Designing a minibinder for an HD domain-containing protein

The target is an HD domain-containing protein from the Terrabacteria group, or possibly one domain of it: MERYQKVAEHKKLKSYMQSIATSEKNRVFCRHNWEHLLAVARIAYILALEEEIPVSKDLIYAAALLHDIGKEAQYTRGIPHEIEGALLAEGILKDCGYLPEEIRQITEAILGHRVYRESYTDFQKLLYRADKLSRPCRDCAASAECNWSEEKKNTGVTI

The starting design is a 65-residue minibinder: SEEERLEMTRQVFQTLMNAAKRADEEGDRRLGDQVFAAFAEAAGQLTSGVRPSEALKRKARRLAQ

Predicted structure:
Amino acid sequence: MERYQKVAEHKKLKSYMQSIATSEKNRVFCRHNWEHLLAVARIAYILALEEEIPVSKDLIYAAALLHDIGKEAQYTRGIPHEIEGALLAEGILKDCGYLPEEIRQITEAILGHRVYRESYTDFQKLLYRADKLSRPCRDCAASAECNWSEEKKNTGVTI
Amino acid sequence: SEEERLEMTRQVFQTLMNAAKRADEEGDRRLGDQVFAAFAEAAGQLTSGVRPSEALKRKARRLAQ
Repeated sequence: MERYQKVAEHKKLKSYMQSIATSEKNRVFCRHNWEHLLAVARIAYILALEEEIPVSKDLIYAAALLHDIGKEAQYTRGIPHEIEGALLAEGILKDCGYLPEEIRQITEAILGHRVYRESYTDFQKLLYRADKLSRPCRDCAASAECNWSEEKKNTGVTI
Repeated sequence: SEEERLEMTRQVFQTLMNAAKRADEEGDRRLGDQVFAAFAEAAGQLTSGVRPSEALKRKARRLAQ
């Protein structure tokens, strides 16, 4: 089993995703579910291939699968999810056999996925872009209430 | 303890995140770059299994002032 597949099957990730799904059961806006995580992973990998960004599929998928696990703490304790997500990801990644430098790169990407900076690494920029592109805005029932501008929404077929 | 290490790291991350938000709101690119470098340092200490150094904690507080 590949390391990112071990991440996907990790009992703590499954537990956090179940807790997040419970907190979001009445959410009308984009949910932070399995479909979202996979969309981010696939979009990030497509971008890496198209733009020849030298980050492995394994690191991309691990970061994407873990990037929102901190939402549990955000819903229950008000902690910003990118902060708690980076902390929780470290333990899961160790369990799945990632090396310290790989864990550092993944935790940095998770910490920065909410805010874009030109000084970010290629990996940080990649995760940020994929997260934004993952939102399924075509025919979204909540479009009128969404805080994204029409220019920002993903209504076309671009990736 | 491991719990204490993670909590101390969380506090540093939160302090740096607050500074990052202010840098973005004020358009302060130099502060933003300094905060980013401090994040990388903090992530390095986390993955090395150590508590945040006193120097890093002081840097985080200075950047967030």

The target site is mostly helical. Its helices supply hydrophobic Ile83, Leu87, Pro100, Ile103 and Leu111 among charged residues such as Glu84, Glu90, Lys94, Arg104 and Glu108, while loops add Pro80, Arg117, Ser119 and Tyr120. Every residue named here with a number above 65 is the target's, and the rest are the binder's. All structures and binding outcomes come from computation rather than measurement.

1. Problem: What happens to predicted binding if the starting design takes M17F/T47S? Solution: It improves greatly, and this variant becomes the running best. The starting design cannot be placed reliably on the target. Now Phe17, on binder helix 1, lies against target Pro80, Glu82 and Ile83. Ser47, on helix 2, hydrogen-bonds to the backbone of target Pro100 and also touches Ile103 and Arg104. An aromatic ring plausibly suits the first patch and a small hydroxyl side chain the second, but neither mutation can be credited alone.

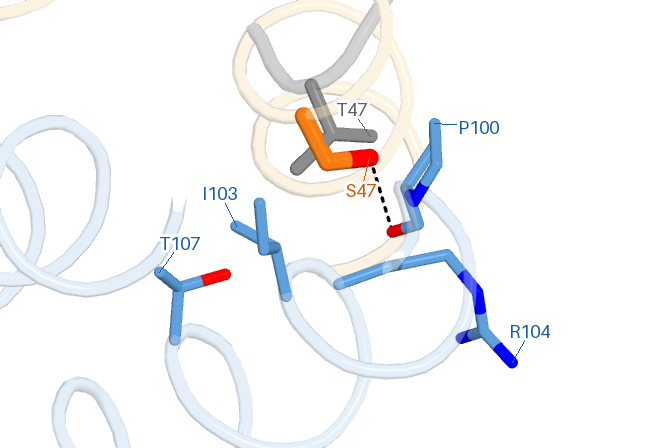
T47S, with the old side chain in gray, the new one in orange, and target Pro100, Ile103, Arg104 and Thr107 in blue. These views use one predicted model apiece and draw its polar contacts as dashes; only those that persist from model to model count as bonds in the text.

2. Problem: Does F13L reduce the binder's predicted affinity for the target? Solution: No, it raises it, and the mutation is kept. On helix 1, Phe13 contacts target Ile83, Leu87 and Leu111, whereas Leu13 reaches only Ile83 and Leu111. Since the variant improves despite losing a neighbor, leucine probably fits this hydrophobic patch more comfortably than the larger, rigid ring.

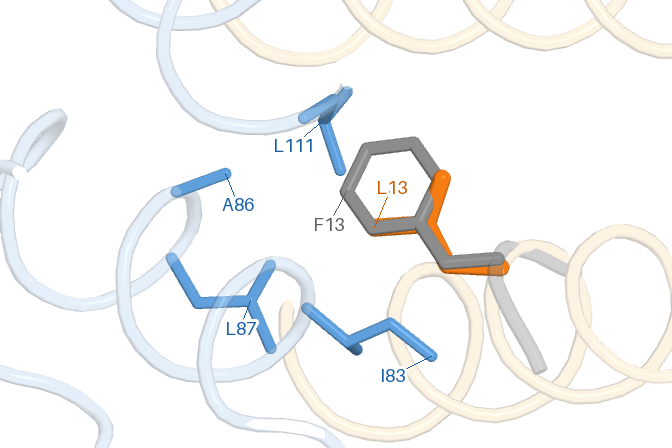
F13L beside target Ile83, Ala86, Leu87 and Leu111.

3. Problem: Does the R5K variant lose or gain predicted affinity relative to the running best? Solution: It loses a great deal, so Arg5 stays. This helix 1 arginine forms a salt bridge with target Glu90 while sitting near the positive Lys94. Lysine keeps the unfavorable neighbor and loses the bridge. Charge alone seems insufficient: arginine's longer reach and broad guanidinium group may be what engages Glu90.

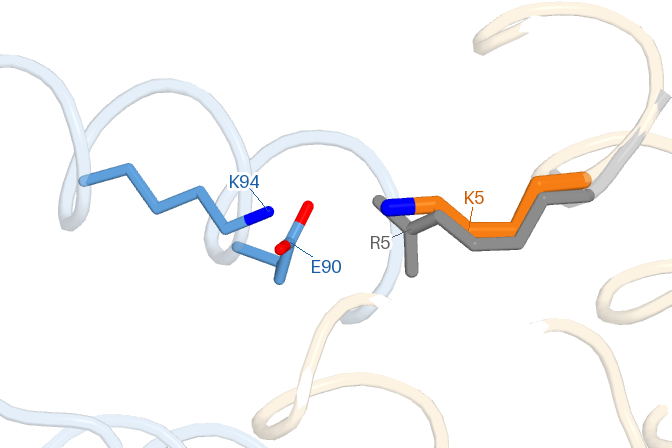
R5K with target Glu90 and Lys94.

4. Problem: Is the E2D variant predicted to bind better than, worse than or the same as the running best? Solution: About the same, and it is not adopted. Glu2, at the start of helix 1, lies near the like-charged target Glu90. The shorter aspartate makes no lasting target contact, which suggests that the repulsion it removes is minor.

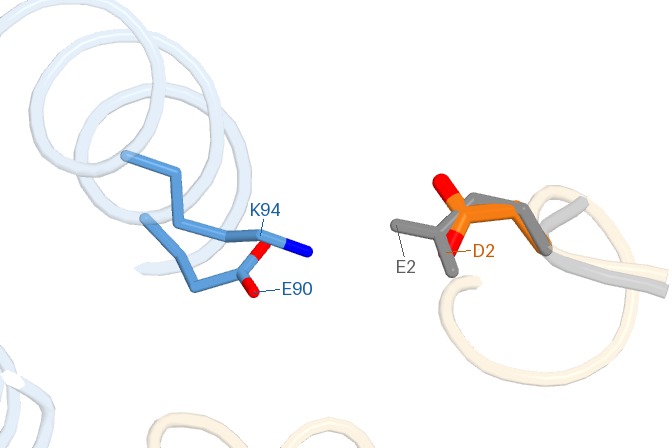
E2D with target Glu90 and Lys94.

5. Problem: Gain, loss or no change in modelled binding from F39I? Solution: Gain, and Ile39 joins the running best. Both side chains reach from helix 2 to target Leu111, but in the variant the binder's Phe17 touches Leu111 too. Replacing a ring with the more compact isoleucine may let both helices settle around that leucine.

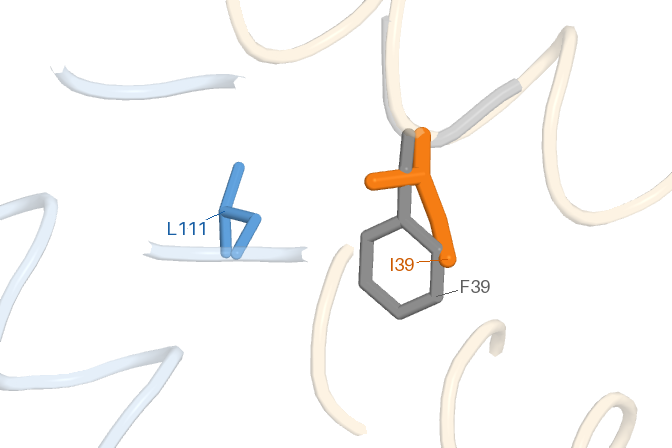
F39I next to target Leu111.

6. Problem: What happens to computed binding with A40G? Solution: It is roughly unchanged, and Ala40 remains. The helix 2 alanine rests against target Glu108, which glycine only grazes. One methyl group against a charged residue apparently contributes little.

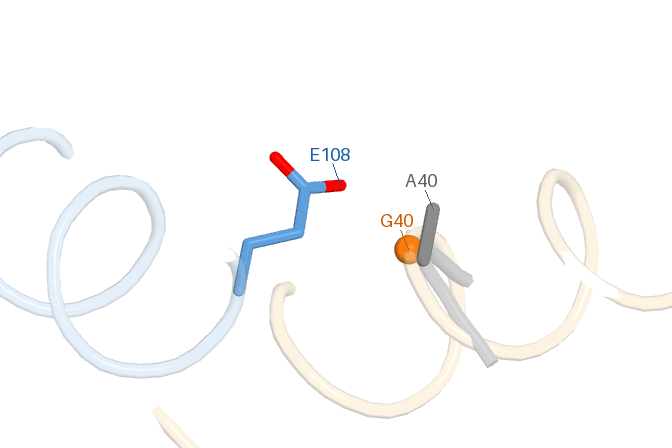
A40G next to target Glu108.

7. Problem: Does F36Y reduce the binder's expected affinity? Solution: No, it leaves it about as it is, so Phe36 stays. Either ring on helix 2 lies against target Arg117 and Tyr120. Tyrosine's extra hydroxyl finds no new partner in this loop, consistent with the even result.

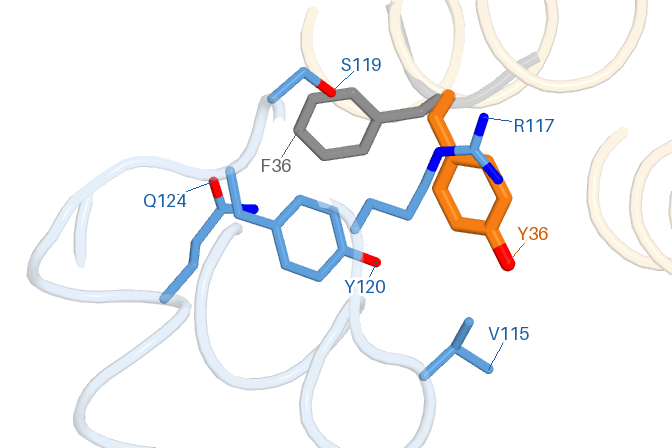
F36Y among target residues including Arg117, Ser119 and Tyr120.

8. Problem: Relative to the running best, is Q14F expected to lose or gain affinity? Solution: Neither, and Gln14 is retained. On helix 1, glutamine and phenylalanine both contact target Pro80 and Ile83. A nonpolar ring might seem a better match for those residues, but its bulk or shape may cancel the advantage.

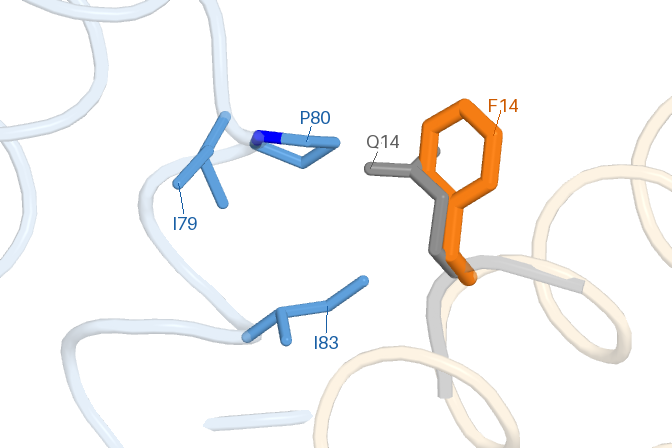
Q14F beside target Ile79, Pro80 and Ile83.

9. Problem: Is L13A/L46Y better, worse or the same for predicted binding? Solution: Far worse, and both mutations are dropped. In the running best, Leu13 meets target Ile83 and Leu111, while Leu46 on helix 2 meets Leu87 and Glu90. The variant has no dependable binding geometry. Alanine may leave a hydrophobic gap and tyrosine may crowd its neighbors, but their effects cannot be separated.

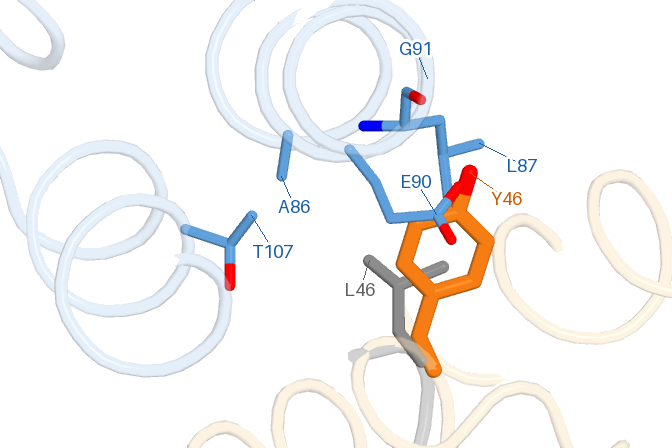
L46Y near target Leu87, Glu90 and Thr107, with the variant laid onto the earlier design's pose.

10. Problem: Gain, loss or no change in predicted affinity from S47Y? Solution: A large loss, so Ser47 stays. Serine hydrogen-bonds to the backbone of target Pro100 and nestles against Ile103 and Arg104. With tyrosine, the binder's placement becomes uncertain. A position this close to the target's backbone probably has no room for a ring, which would also carry the hydroxyl much farther out.

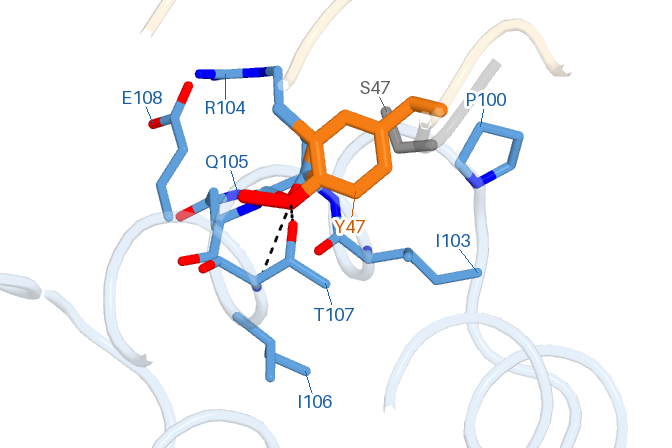
S47Y among target residues including Pro100, Ile103, Arg104 and Thr107.

11. Problem: What happens to modelled binding if we go with Q14L? Solution: It improves, and Leu14 is carried forward. Leucine touches the same target residues as glutamine, Pro80 and Ile83, so the contacts alone do not explain the gain. Since phenylalanine brings no benefit here, a reasonable inference is that the patch prefers a nonpolar side chain of moderate size.

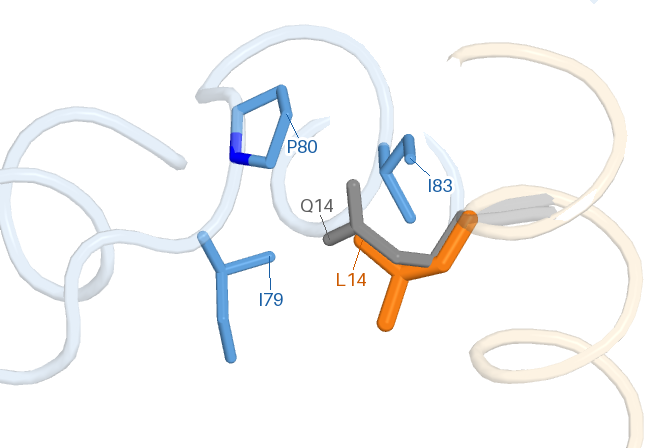
Q14L beside target Ile79, Pro80 and Ile83.

12. Problem: With Leu14 in place, does A40G reduce predicted affinity? Solution: No, it again leaves it about level, and alanine is retained. As before, removing the methyl group all but ends this position's contact with target Glu108. That contact looks dispensable in both backgrounds.

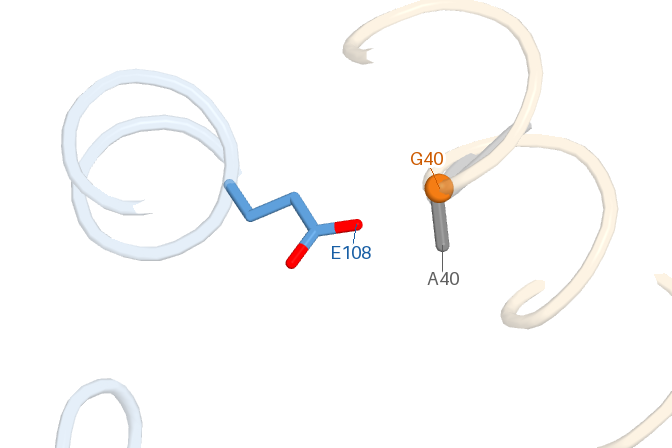
A40G with target Glu108.

13. Problem: Does the L46E variant lose or gain computed affinity against the running best? Solution: It loses heavily and is set aside. Leu46 lies against target Leu87, Glu90 and Thr107. Glutamate keeps the first two contacts but puts a negative charge beside Glu90. Elsewhere, binder Phe17 parts from target Pro80, Ala40 from Glu108, and Glu2 from Glu90. Repulsion and the cost of partly burying a charge may be shifting the whole binder.

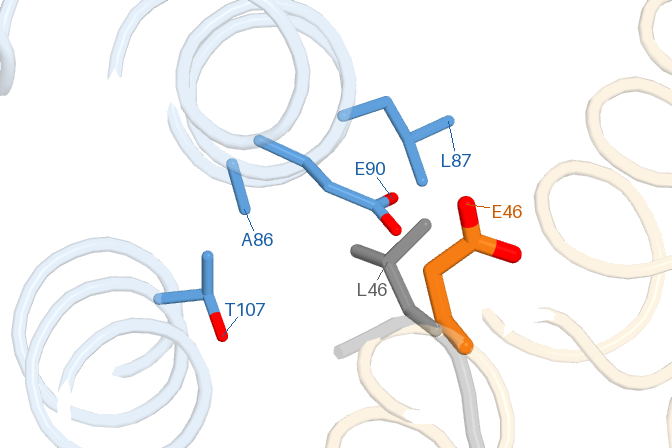
L46E beside target Ala86, Leu87, Glu90 and Thr107.

14. Problem: Is L13V expected to bind better than, worse than or the same as the running best? Solution: Far worse, so Leu13 stays. Leucine spans target Ile83 and Leu111, but valine reaches only Ile83, and the binder's Phe17 also loses target Pro80. Valine seems too short where phenylalanine seems too bulky, pointing to a narrow size preference.

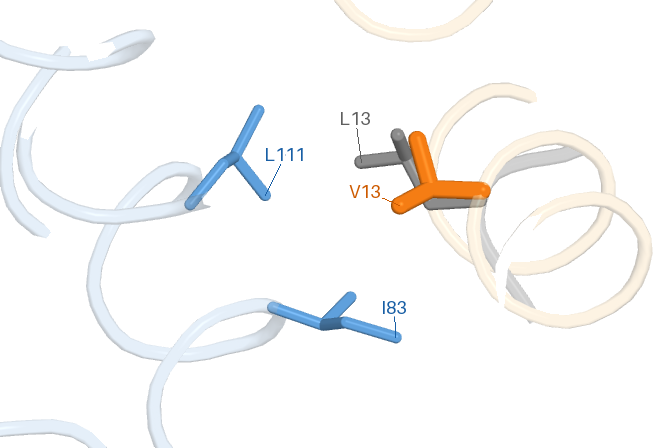
L13V with target Ile83 and Leu111.

15. Problem: Gain, loss or no change in computed binding from L6R? Solution: Essentially no change, and Leu6 remains. This helix 1 leucine only brushes target Leu87 and Glu90. Arginine lies along Leu87 and forms a salt bridge with Glu90, yet the added contacts bring no benefit. The cost of immobilizing a flexible, well-hydrated side chain may offset them.

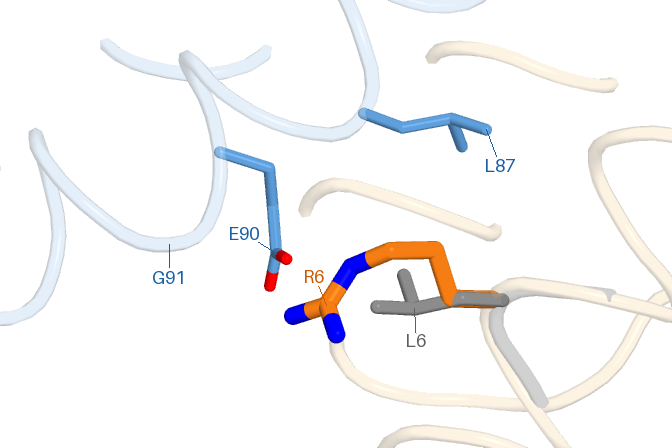
L6R near target Leu87, Glu90 and Gly91.

16. Problem: What happens to predicted binding with F36D? Solution: Very little, and the mutation is not kept. Phe36 rests on target Arg117 and Tyr120. Aspartate gives up Tyr120 but stays against Arg117, adding a salt bridge to it and a hydrogen bond to Ser119, while binder Ala40 loses target Glu108. Polar interactions appear to compensate for the missing ring.

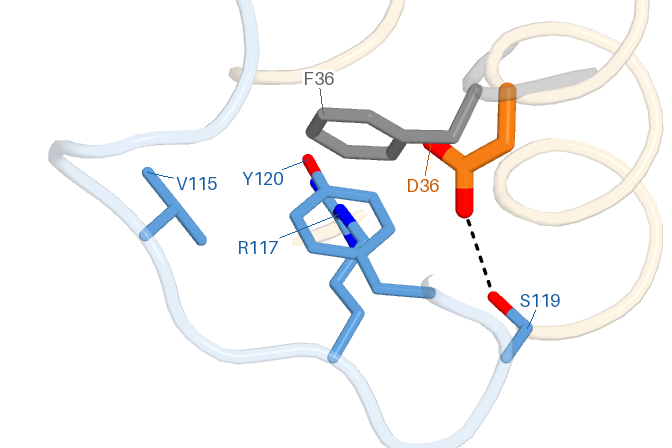
F36D beside target Val115, Arg117, Ser119 and Tyr120.

17. Problem: Does L6I reduce the binder's modelled affinity? Solution: No, it stays much the same, and the running best stands. Isoleucine sits more firmly on target Leu87 than leucine does, and binder Glu2 gains a salt bridge with target Lys94. As with arginine at this position, extra contacts do not translate into a better prediction.

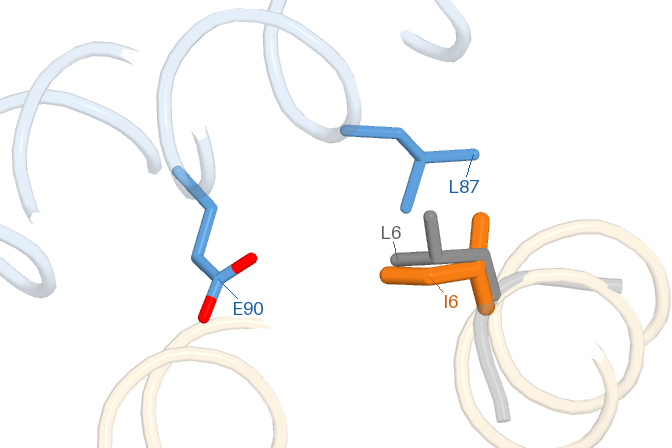
L6I near target Leu87 and Glu90.

18. Problem: Is A43R predicted to lose or gain affinity relative to the running best? Solution: It loses by a wide margin, so Ala43 stays. This helix 2 alanine sits against target Glu108. Arginine keeps that contact and adds a salt bridge, but binder Ala40 loses Glu108 and Ser47 loses its hydrogen bond to target Pro100. The long side chain probably pushes the helix away, costing more than the bridge provides.

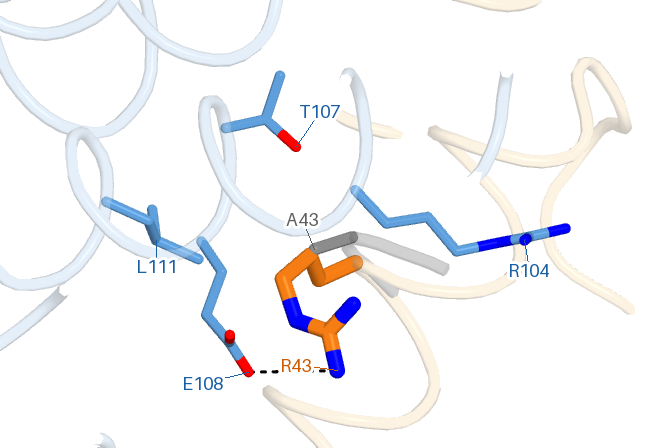
A43R among target Arg104, Thr107, Glu108 and Leu111.

The best design in the series is variant 11, which carries F13L/Q14L/M17F/F39I/T47S and is predicted to bind far better than the start: SEEERLEMTRQVLLTLFNAAKRADEEGDRRLGDQVFAAIAEAAGQLSSGVRPSEALKRKARRLAQ

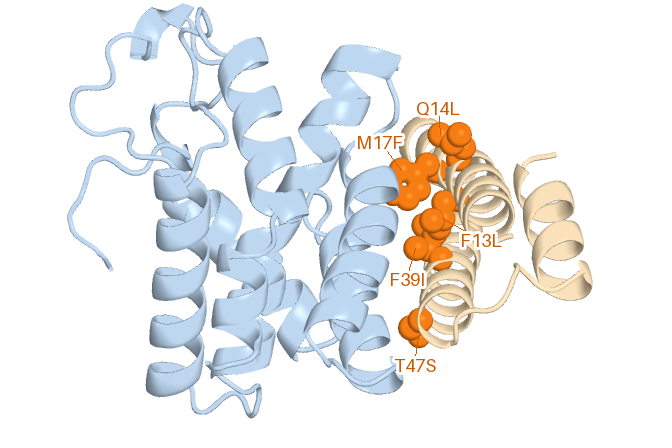
The whole final complex, with the target in pale blue, the binder in pale orange, and side chains that differ from the start as orange spheres.

In this confidently modelled interface, the predictions favor a hydrophobic center with carefully sized side chains. Binder Leu13, Leu14, Phe17 and Ile39 together cover target Pro80, Ile83 and Leu111, while Leu46 lies against target Leu87, Glu90 and Thr107. Leucine is preferred to phenylalanine at binder positions 13 and 14, as is isoleucine at 39. Phe17 is well placed, although its contribution is never isolated.

Around that center, the predictions favor arginine at binder position 5 to pair with target Glu90, a small residue at 43, and serine at 47 to reach the backbone of target Pro100. The model also pairs binder Arg10 with target Glu84, and binder Asp24 and Asp33 with target Arg117, though no variant tests these positions. Binder positions 2, 6, 36 and 40 tolerate the mutations tried.

The changes to avoid, according to the predictions, are shortening Arg5 or Leu13, placing a negative charge at 46, and adding bulk at 43 or 47. New salt bridges bring no predicted gain in these variants, so a close fit appears to matter more than additional charge pairs.